Designing a nanobody against a clostridial DUF4325 protein

A tryptophan on an edge of the binding surface is the landmark of this site on a DUF4325 domain-containing protein from Clostridia. It lies in a short strand, next to a phenylalanine and near helices bearing both charged and hydrophobic side chains.

The target sequence is: MIILKNFGSHLTSRTLGKKVRLLILEKLNLSSPNSVILDFANVEMASHSFCDEAFGKLLKEVGLERFKRSIKFWNCSEEIESTIRFVLKERLMEEKELCATC

The starting nanobody is: QVQLQESGGGLVQAGGSLRLSCAASGRTSSIDAVGWFRQAPGKEREFVATVTFSFDVTVYADFVKGRFTLSRDNAKNMVYLQMNSLKPEDTAVYYCGASSSFSVHKNPEGYKYWGQGTQVTVSS

Folding the sequences together gives this model.
Amino acid sequence: MIILKNFGSHLTSRTLGKKVRLLILEKLNLSSPNSVILDFANVEMASHSFCDEAFGKLLKEVGLERFKRSIKFWNCSEEIESTIRFVLKERLMEEKELCATC
Amino acid sequence: QVQLQESGGGLVQAGGSLRLSCAASGRTSSIDAVGWFRQAPGKEREFVATVTFSFDVTVYADFVKGRFTLSRDNAKNMVYLQMNSLKPEDTAVYYCGASSSFSVHKNPEGYKYWGQGTQVTVSS
Repeated sequence: MIILKNFGSHLTSRTLGKKVRLLILEKLNLSSPNSVILDFANVEMASHSFCDEAFGKLLKEVGLERFKRSIKFWNCSEEIESTIRFVLKERLMEEKELCATC
Repeated sequence: QVQLQESGGGLVQAGGSLRLSCAASGRTSSIDAVGWFRQAPGKEREFVATVTFSFDVTVYADFVKGRFTLSRDNAKNMVYLQMNSLKPEDTAVYYCGASSSFSVHKNPEGYKYWGQGTQVTVSS
């Protein structure tokens, strides 16, 4: 489990997003469980840049099926969830564009 | 715009089983989670179990200890709570709540739509 409030109530930097992404990858490599819980309790804001660095790039690295099996979101506000949906959708659209040349 | 209706409650002896149902109607396409909560007299609403649809996550409260199983029937817009090995301590009004959130919420605040509740009474 990763408690995101430990990084602050406003998650706004790409540097922090990268830290979170690397921590997720580390736990996925070391864990017996197939998933990582991301607890957003008491997180008031997560920027597009943070979410893209933490989750958008993670989706590109591990793929959609592994992302959905491996990443468990807890306690997201509506705004944070909307940002995450937008970021993941953008990265999925990029994959479809690449595949269109198949 | 979402209506929820619980059913399946009743009186049962300790060790018995009940299956609760949560029927969703209205604009159900926006629903991404359904949770079960319970409330005994004089107590706050307590988390029992929840399922999120997009990430397919099911979470149970610690007191469940494998006795309850949450399942769903997407074709019927139904979520079920199979309750086995019931104890007198399980006596409460059971509520289903629904949310548009894909994340897990154990607090009632994470759920915008609620049913009216169904009474479960477990006698010794």

Residues are numbered sequentially along each chain, not by an antibody scheme. All structures and binding effects here come from computation, and none from experiment.

At the start, the nanobody's CDR3 loop runs along target residues Phe73 to Cys76, including that tryptophan, Trp74, and reaches the helix carrying Glu81, Ile84 and Arg85. CDR2 meets target Phe67, Lys68 and the strand. Each round makes substitutions in the nanobody and is compared with the baseline, the best design so far.

1. What does Asp32Asn/Thr52Val do, when Asp32 in CDR1 forms a salt bridge with target Arg85 and Thr52 in CDR2 has no lasting hold on the target? The pair scores above the starting design and becomes the baseline. Asn32 only grazes Arg85, and Val52 stays clear of the target. The salt bridge appears dispensable, although the gain cannot be assigned to either substitution.

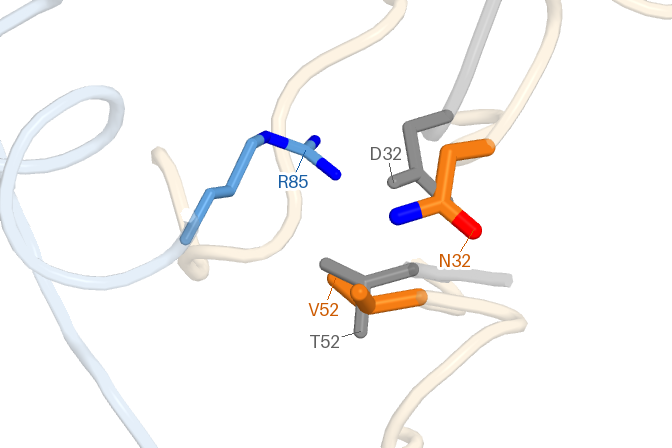
Asp32Asn/Thr52Val near target Arg85, with old side chains in gray, new ones in orange and target residues in blue. Each close-up shows one of several predicted models, with close polar atoms joined by dashes; some don't hold up in repeat predictions, and the text doesn't count them.

2. How does Asp56Ser/Ser103Val fare? Asp56 in CDR2 brushes target Lys72, while Ser103 in CDR3 rests against Phe73, Trp74 and Cys76 and hydrogen-bonds to the Cys76 backbone. The variant is a far poorer predicted binder and is dropped. It cannot be placed reliably on the target. Losing the serine hydroxyl is a plausible cause, but the change at 56 may contribute.

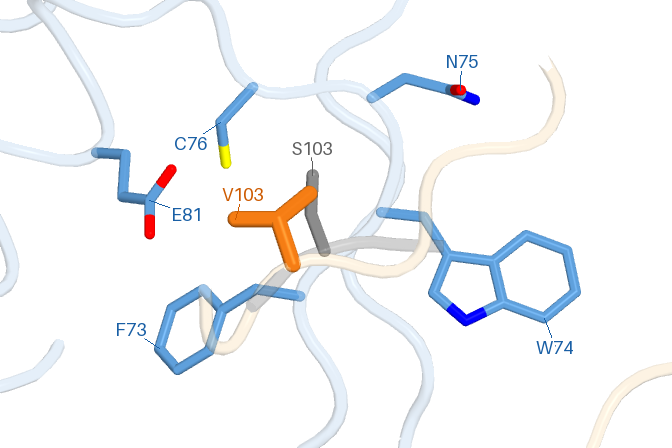
Ser103Val beside target Phe73, Trp74, Asn75, Cys76 and Glu81.

3. Val57 in CDR2 leans on target Lys72, so what follows from Val57Ala? The substitution is computed to be favorable and joins the baseline. Ala57 makes only glancing contact with the lysine. A smaller side chain may let CDR2 settle more comfortably against the strand.

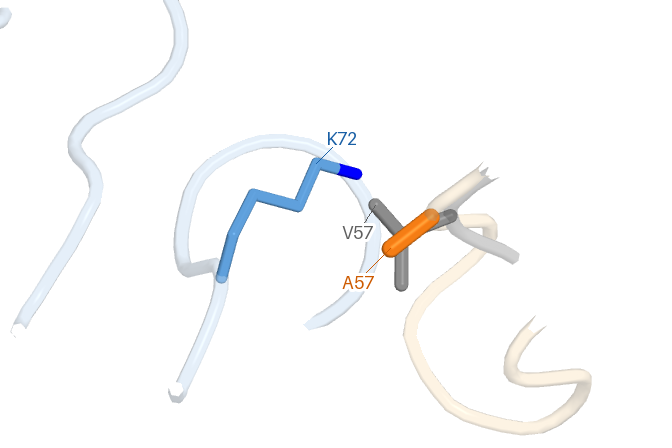
Val57Ala next to target Lys72.

4. What comes of Gly110Asn, at a CDR3 position with no regular target contact? This design is more likely to bind, by the model, and is carried forward. Asn110 also stays off the target, but the nanobody's His105 recovers a hydrogen bond to the target's Cys76 backbone that it had in the starting design. The effect is presumably indirect, perhaps because replacing a flexible glycine steadies the loop.

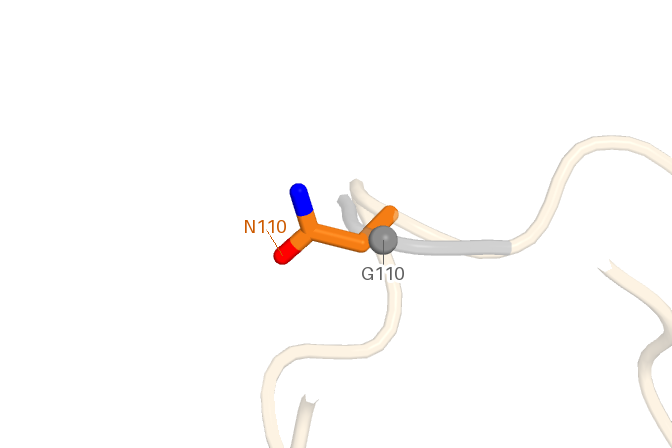
Gly110Asn, with no target residue near enough to draw.

5. What happens with Ser100Asp/Phe102Thr in CDR3? The backbone of Ser100 hydrogen-bonds to target Arg85, and Phe102 nestles among Phe73, Glu81, Ile84 and Arg85, with its own backbone bonded to Glu81. The pair scores far below the baseline and is discarded. No trustworthy complex emerges. Threonine probably cannot fill the space left by the ring, though the added negative charge could also matter.

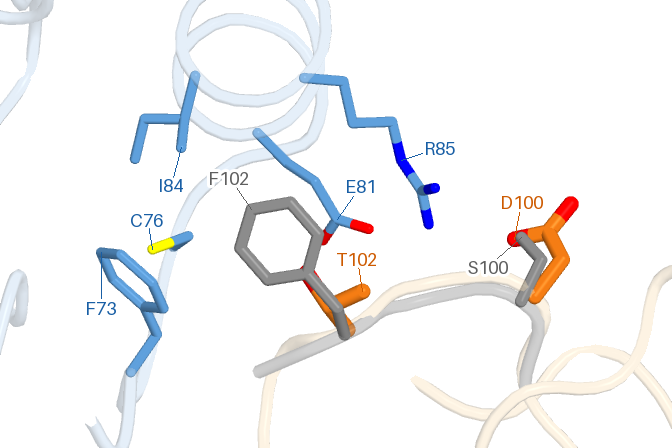
Ser100Asp/Phe102Thr overlaid on the baseline pose, with target Phe73, Glu81, Ile84 and Arg85.

6. How does CDR2 respond to Ser54Asp/Val59Ile, given that Ser54 skims target Lys68 and Val59 lies against Trp74? The combination is computed to be unfavorable and is not kept. Asp54 comes only loosely up to Lys68 and Arg85, without a salt bridge, and Ile59 still meets Trp74. The nanobody's Lys112 even gains a salt bridge with target Glu78. These contacts do not explain the decline.

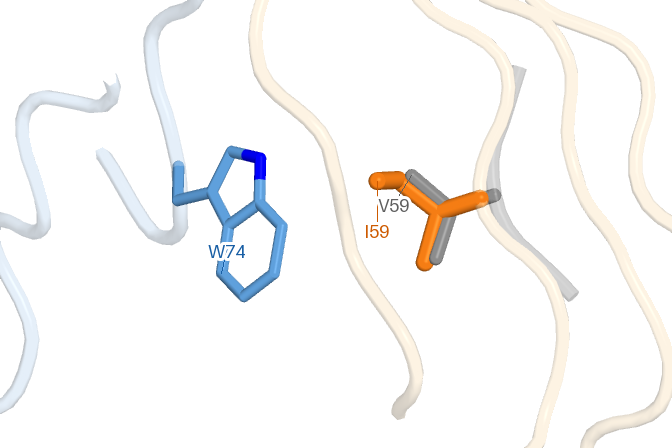
Val59Ile against target Trp74.

7. Ser54 and Ala57 have only light contact with target Lys68 and Lys72, respectively, so what is the effect of Ser54Arg/Ala57Phe? The variant is much less likely to bind, by the model, and the baseline stands. The nanobody docks differently, with the Arg54 backbone bonded to target Arg85 and Phe57 among Phe73, Cys76, Glu81, Ile84 and Arg85. That is largely the pocket Phe102 occupies in the baseline, which suggests that it attracts aromatic rings even in a less favorable arrangement.

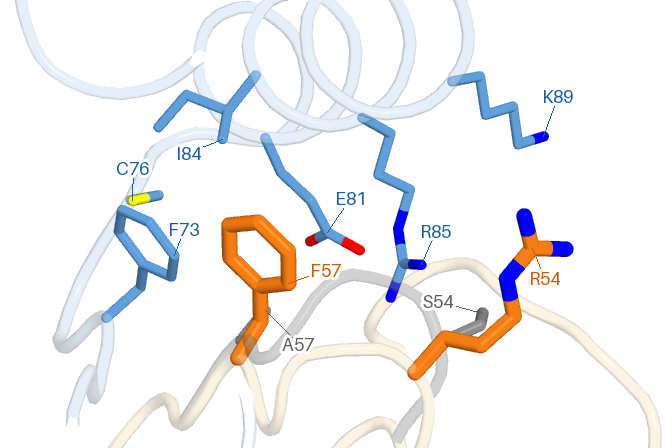
Ser54Arg/Ala57Phe near target Phe73, Glu81, Ile84 and Arg85, with the baseline nanobody overlaid on the variant's pose.

8. What does Ser103Tyr do on its own, where the serine sits against target Phe73 and Trp74 and bonds to the Cys76 backbone? It is computed to be strongly unfavorable and is set aside. The model finds no convincing way to dock it. Tyrosine retains a hydroxyl, but on the end of a large ring that is probably too bulky to put it in the same place.

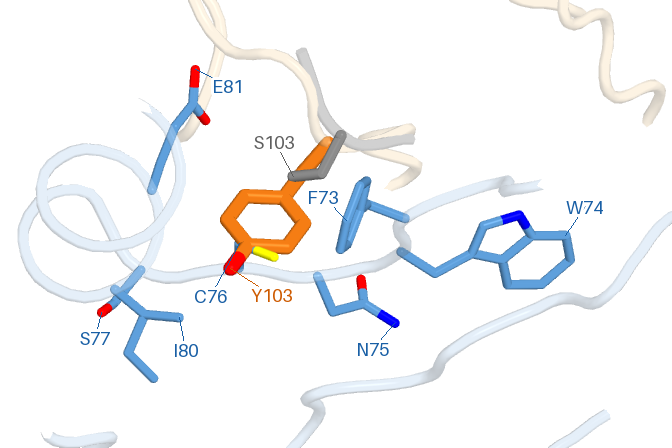
Ser103Tyr overlaid on the baseline pose, with target Phe73 to Ser77, Ile80 and Glu81.

9. Phe102 fills the pocket between target Phe73 and the helix and bonds to Glu81 through its backbone, so where does Phe102Pro lead? It gives a much poorer predicted binder, which is not retained. Its position on the target is uncertain. Proline removes both the aromatic ring and the backbone NH, and it constrains the loop, so packing and hydrogen bonding may suffer together.

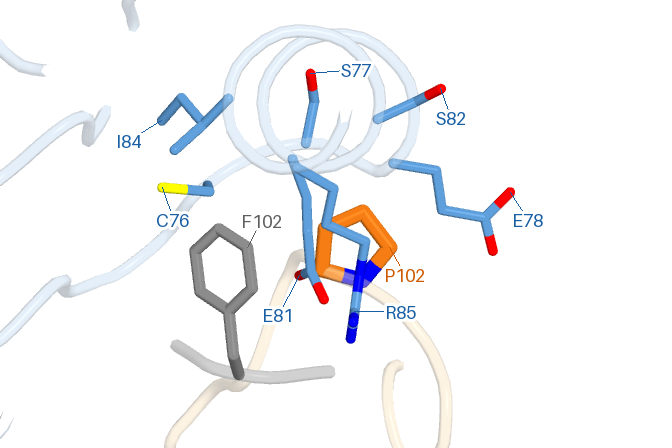
Phe102Pro overlaid on the baseline pose, near target Cys76, Glu81, Ile84 and Arg85.

10. What about Val52Thr/Asn110Ala, at two positions that make no consistent contact with the target? The pair scores about level with the baseline, so Val52 and Asn110 stay. Neither new residue engages the target. Elsewhere, the nanobody's Lys112 gains a salt bridge with target Glu78, while its Lys106 leaves Trp74. Unless the two effects cancel, neither valine at 52 nor asparagine in particular at 110 seems essential.

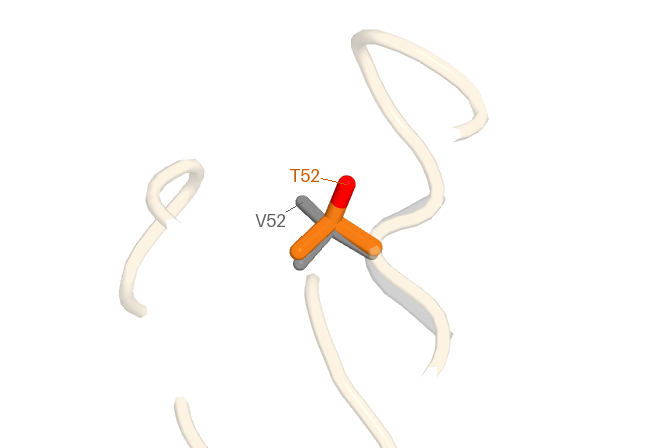
Val52Thr, with no target residue within drawing range.

11. How does Ser103Phe compare with the serine, which lies by target Phe73 and Trp74 and hydrogen-bonds to Cys76? It scores far below the baseline and is dropped. No dependable binding arrangement is found. Aromatic neighbors might seem to invite another ring, but phenylalanine cannot make the side-chain hydrogen bond and, like tyrosine, probably lacks room.

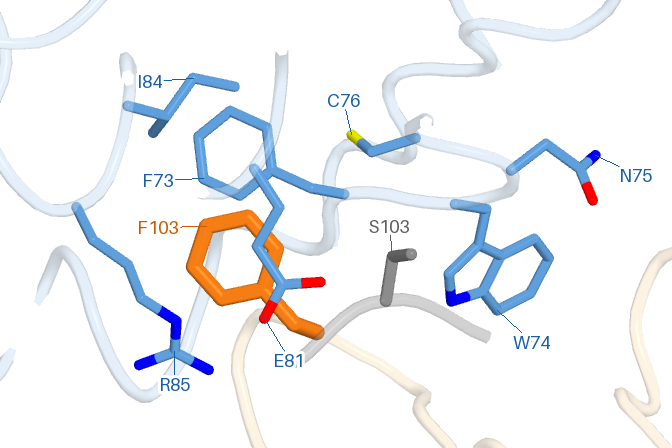
Ser103Phe among target Phe73, Trp74, Cys76 and Glu81.

12. Ser101 in CDR3 hydrogen-bonds to target Glu81, so what results from Ser101Val? The variant is a poorer predicted binder, and serine stays. Val101 touches Glu81 without bonding to it. The nanobody's Ser103 gains a backbone hydrogen bond to that glutamate, while its Lys106 loses contact with target Trp74. The likely cost is placing a nonpolar group where the carboxylate had a hydroxyl partner.

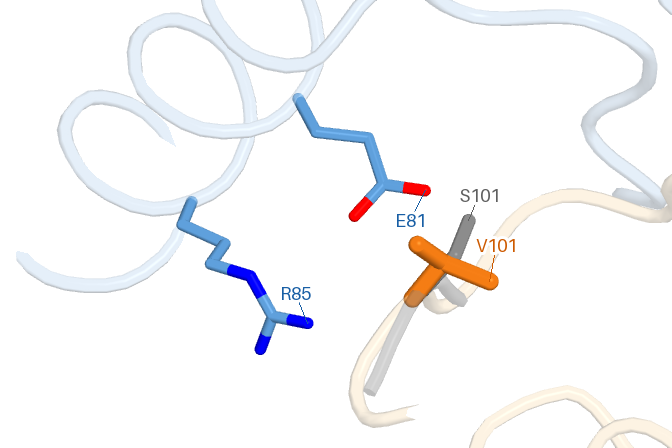
Ser101Val beside target Glu81 and Arg85.

13. What is the effect of Phe55Trp, where the CDR2 phenylalanine presses against target Phe67, Lys68 and Phe73 and bonds to Lys72 through its backbone? The design is less likely to bind, by the model, and is not adopted. Trp55 keeps all these contacts, but neighboring Asp56 loses the backbone hydrogen bond to target Lys72 that it makes in the baseline. The larger ring may nudge CDR2 away from the strand.

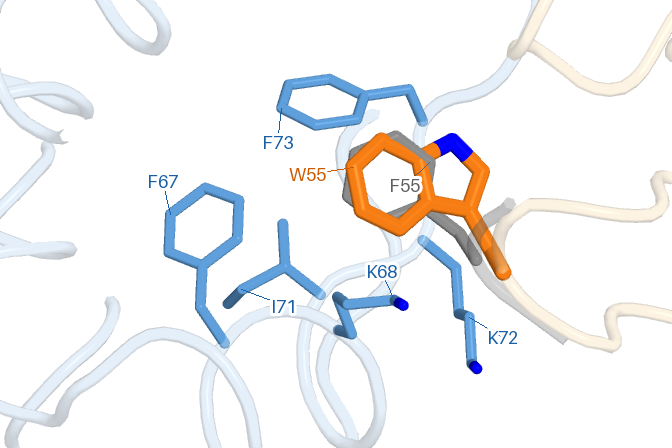
Phe55Trp with target Phe67, Lys68, Ile71, Lys72 and Phe73.

14. Ser100 reaches target Arg85 through its backbone, so how does Ser100Gly turn out? The substitution is computed to be roughly neutral, and the baseline is unchanged. Gly100 makes the same hydrogen bond. Since that bond needs no side chain, the serine hydroxyl appears to add little here.

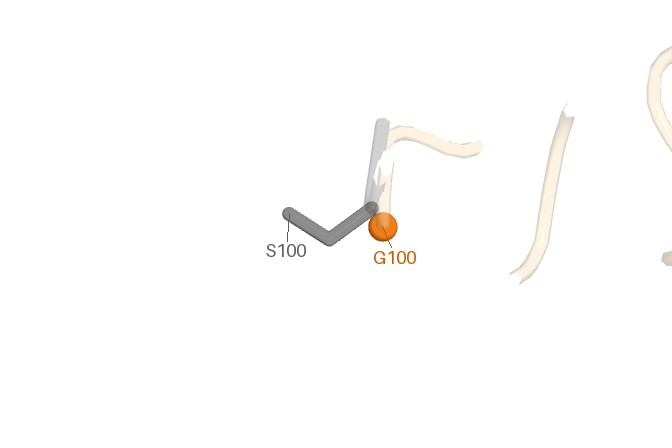
Ser100Gly, shown without target residues because none is close enough.

15. What follows from Val104Gln? Val104 in CDR3 rests on target Trp74 and pairs backbone to backbone with Phe73 and Asn75. The variant is far less likely to bind, by the model, and is discarded. It yields no credible docking. Glutamine could in principle make the same backbone bonds, so the loss may reflect valine's preference for an extended strand and its compact, nonpolar fit against the tryptophan.

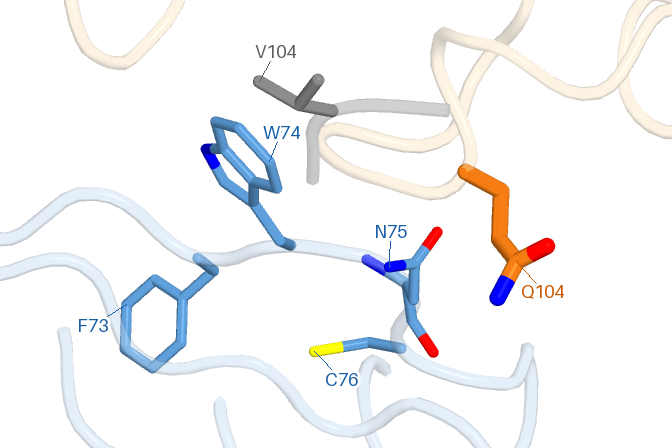
Val104Gln overlaid on the baseline pose, along target Phe73 to Cys76.

16. What does Ser101Thr do at the serine that bonds to target Glu81? It is about as good a predicted binder as the baseline, which keeps its serine. Thr101 preserves the hydrogen bond. Threonine is shaped much like valine but carries a hydroxyl, so the comparison with round 12 points to that group as the useful feature.

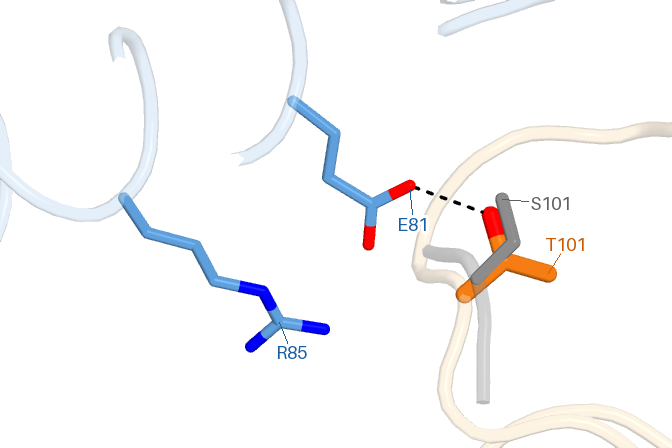
Ser101Thr near target Glu81 and Arg85.

17. Phe102 is surrounded by target Phe73, Glu81, Ile84 and Arg85, so how does Phe102Tyr fare? It is computed to be highly unfavorable, and phenylalanine remains. Tyr102 keeps the old contacts and adds a hydrogen bond to the Glu81 backbone, but the nanobody's Ser100 loses its bond to target Arg85. The hydroxyl may be costly to bury or may shift the loop, though the contacts alone hardly account for so large a drop.

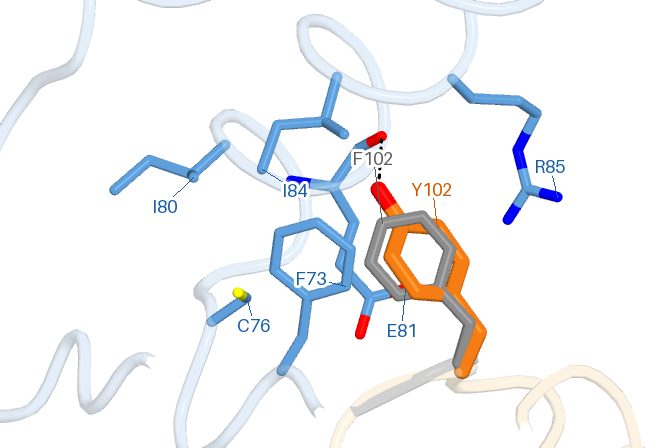
Phe102Tyr among target Phe73, Cys76, Ile80, Glu81, Ile84 and Arg85.

18. What comes of Ala57Ile, where the alanine just reaches target Lys72? It scores below the baseline and is not kept. Ile57 makes fuller contact with the lysine, while the nanobody's Asp56 loses its backbone bond to it. Both valine and isoleucine trail alanine here, suggesting that bulk hinders the close approach of the CDR2 backbone.

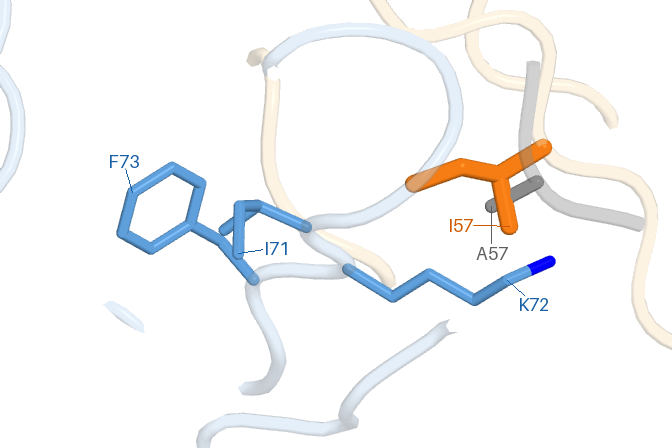
Ala57Ile beside target Ile71, Lys72 and Phe73.

19. What happens with Ser103Asp, at the serine tucked against target Phe73 and Trp74 and bonded to the Cys76 backbone? The variant is a far poorer predicted binder and is dropped. The model cannot settle on a placement for it. Aspartate is fairly small and polar, but it normally cannot donate a hydrogen bond as serine does, and it would bring a negative charge near target Glu81.

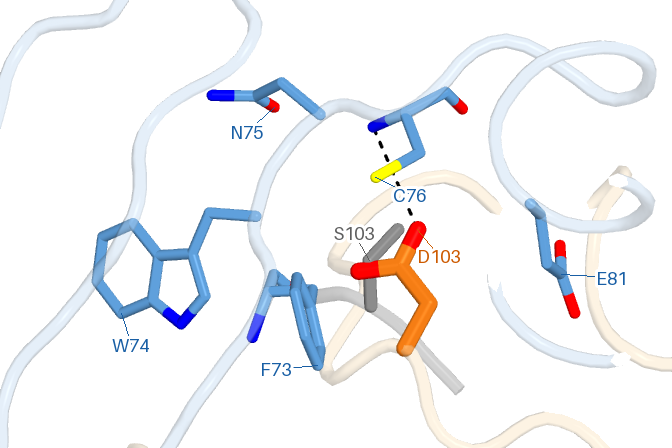
Ser103Asp with target Phe73, Trp74, Asn75, Cys76 and Glu81.

The best design overall is the baseline reached in round 4, carrying Asp32Asn/Thr52Val/Val57Ala/Gly110Asn. It is a far better predicted binder than the starting nanobody, and its interface is modelled with confidence.

Its sequence is: QVQLQESGGGLVQAGGSLRLSCAASGRTSSINAVGWFRQAPGKEREFVATVVFSFDATVYADFVKGRFTLSRDNAKNMVYLQMNSLKPEDTAVYYCGASSSFSVHKNPENYKYWGQGTQVTVSS

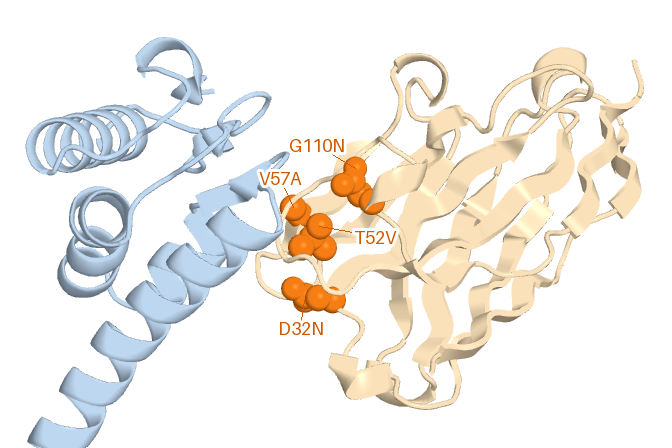
The final complex, with the target in pale blue, the nanobody in pale orange and the side chains that differ from the start as orange spheres.

For this target, the predictions favor a CDR3 that pairs with the strand around Trp74 and sets a phenylalanine, Phe102, between target Phe73 and the helix bearing Glu81, Ile84 and Arg85. Around it they favor a hydroxyl from serine or threonine at 101 for target Glu81, serine at 103 for the Cys76 backbone, and valine at 104 against Trp74. The nanobody's His105 and Lys106 extend the contact over target Asn75, Cys76 and Trp74. Position 100 works through its backbone and accepts serine or glycine.

In CDR2, the predictions favor Phe55 against target Phe67, Lys68 and Phe73, with a small residue at 57 and the backbone of 55 and 56 bonded to Lys72. Val59 supplies further contact with Trp74. Away from the target, a residue other than glycine at 110 may help.

They disfavor tyrosine or proline at 102, rings or aspartate at 103, glutamine at 104, valine at 101, and added bulk at 55 or 57. An extra salt bridge or hydrogen bond does not by itself promise stronger predicted binding, and the modelled gains here all leave the central CDR3 residues as they are.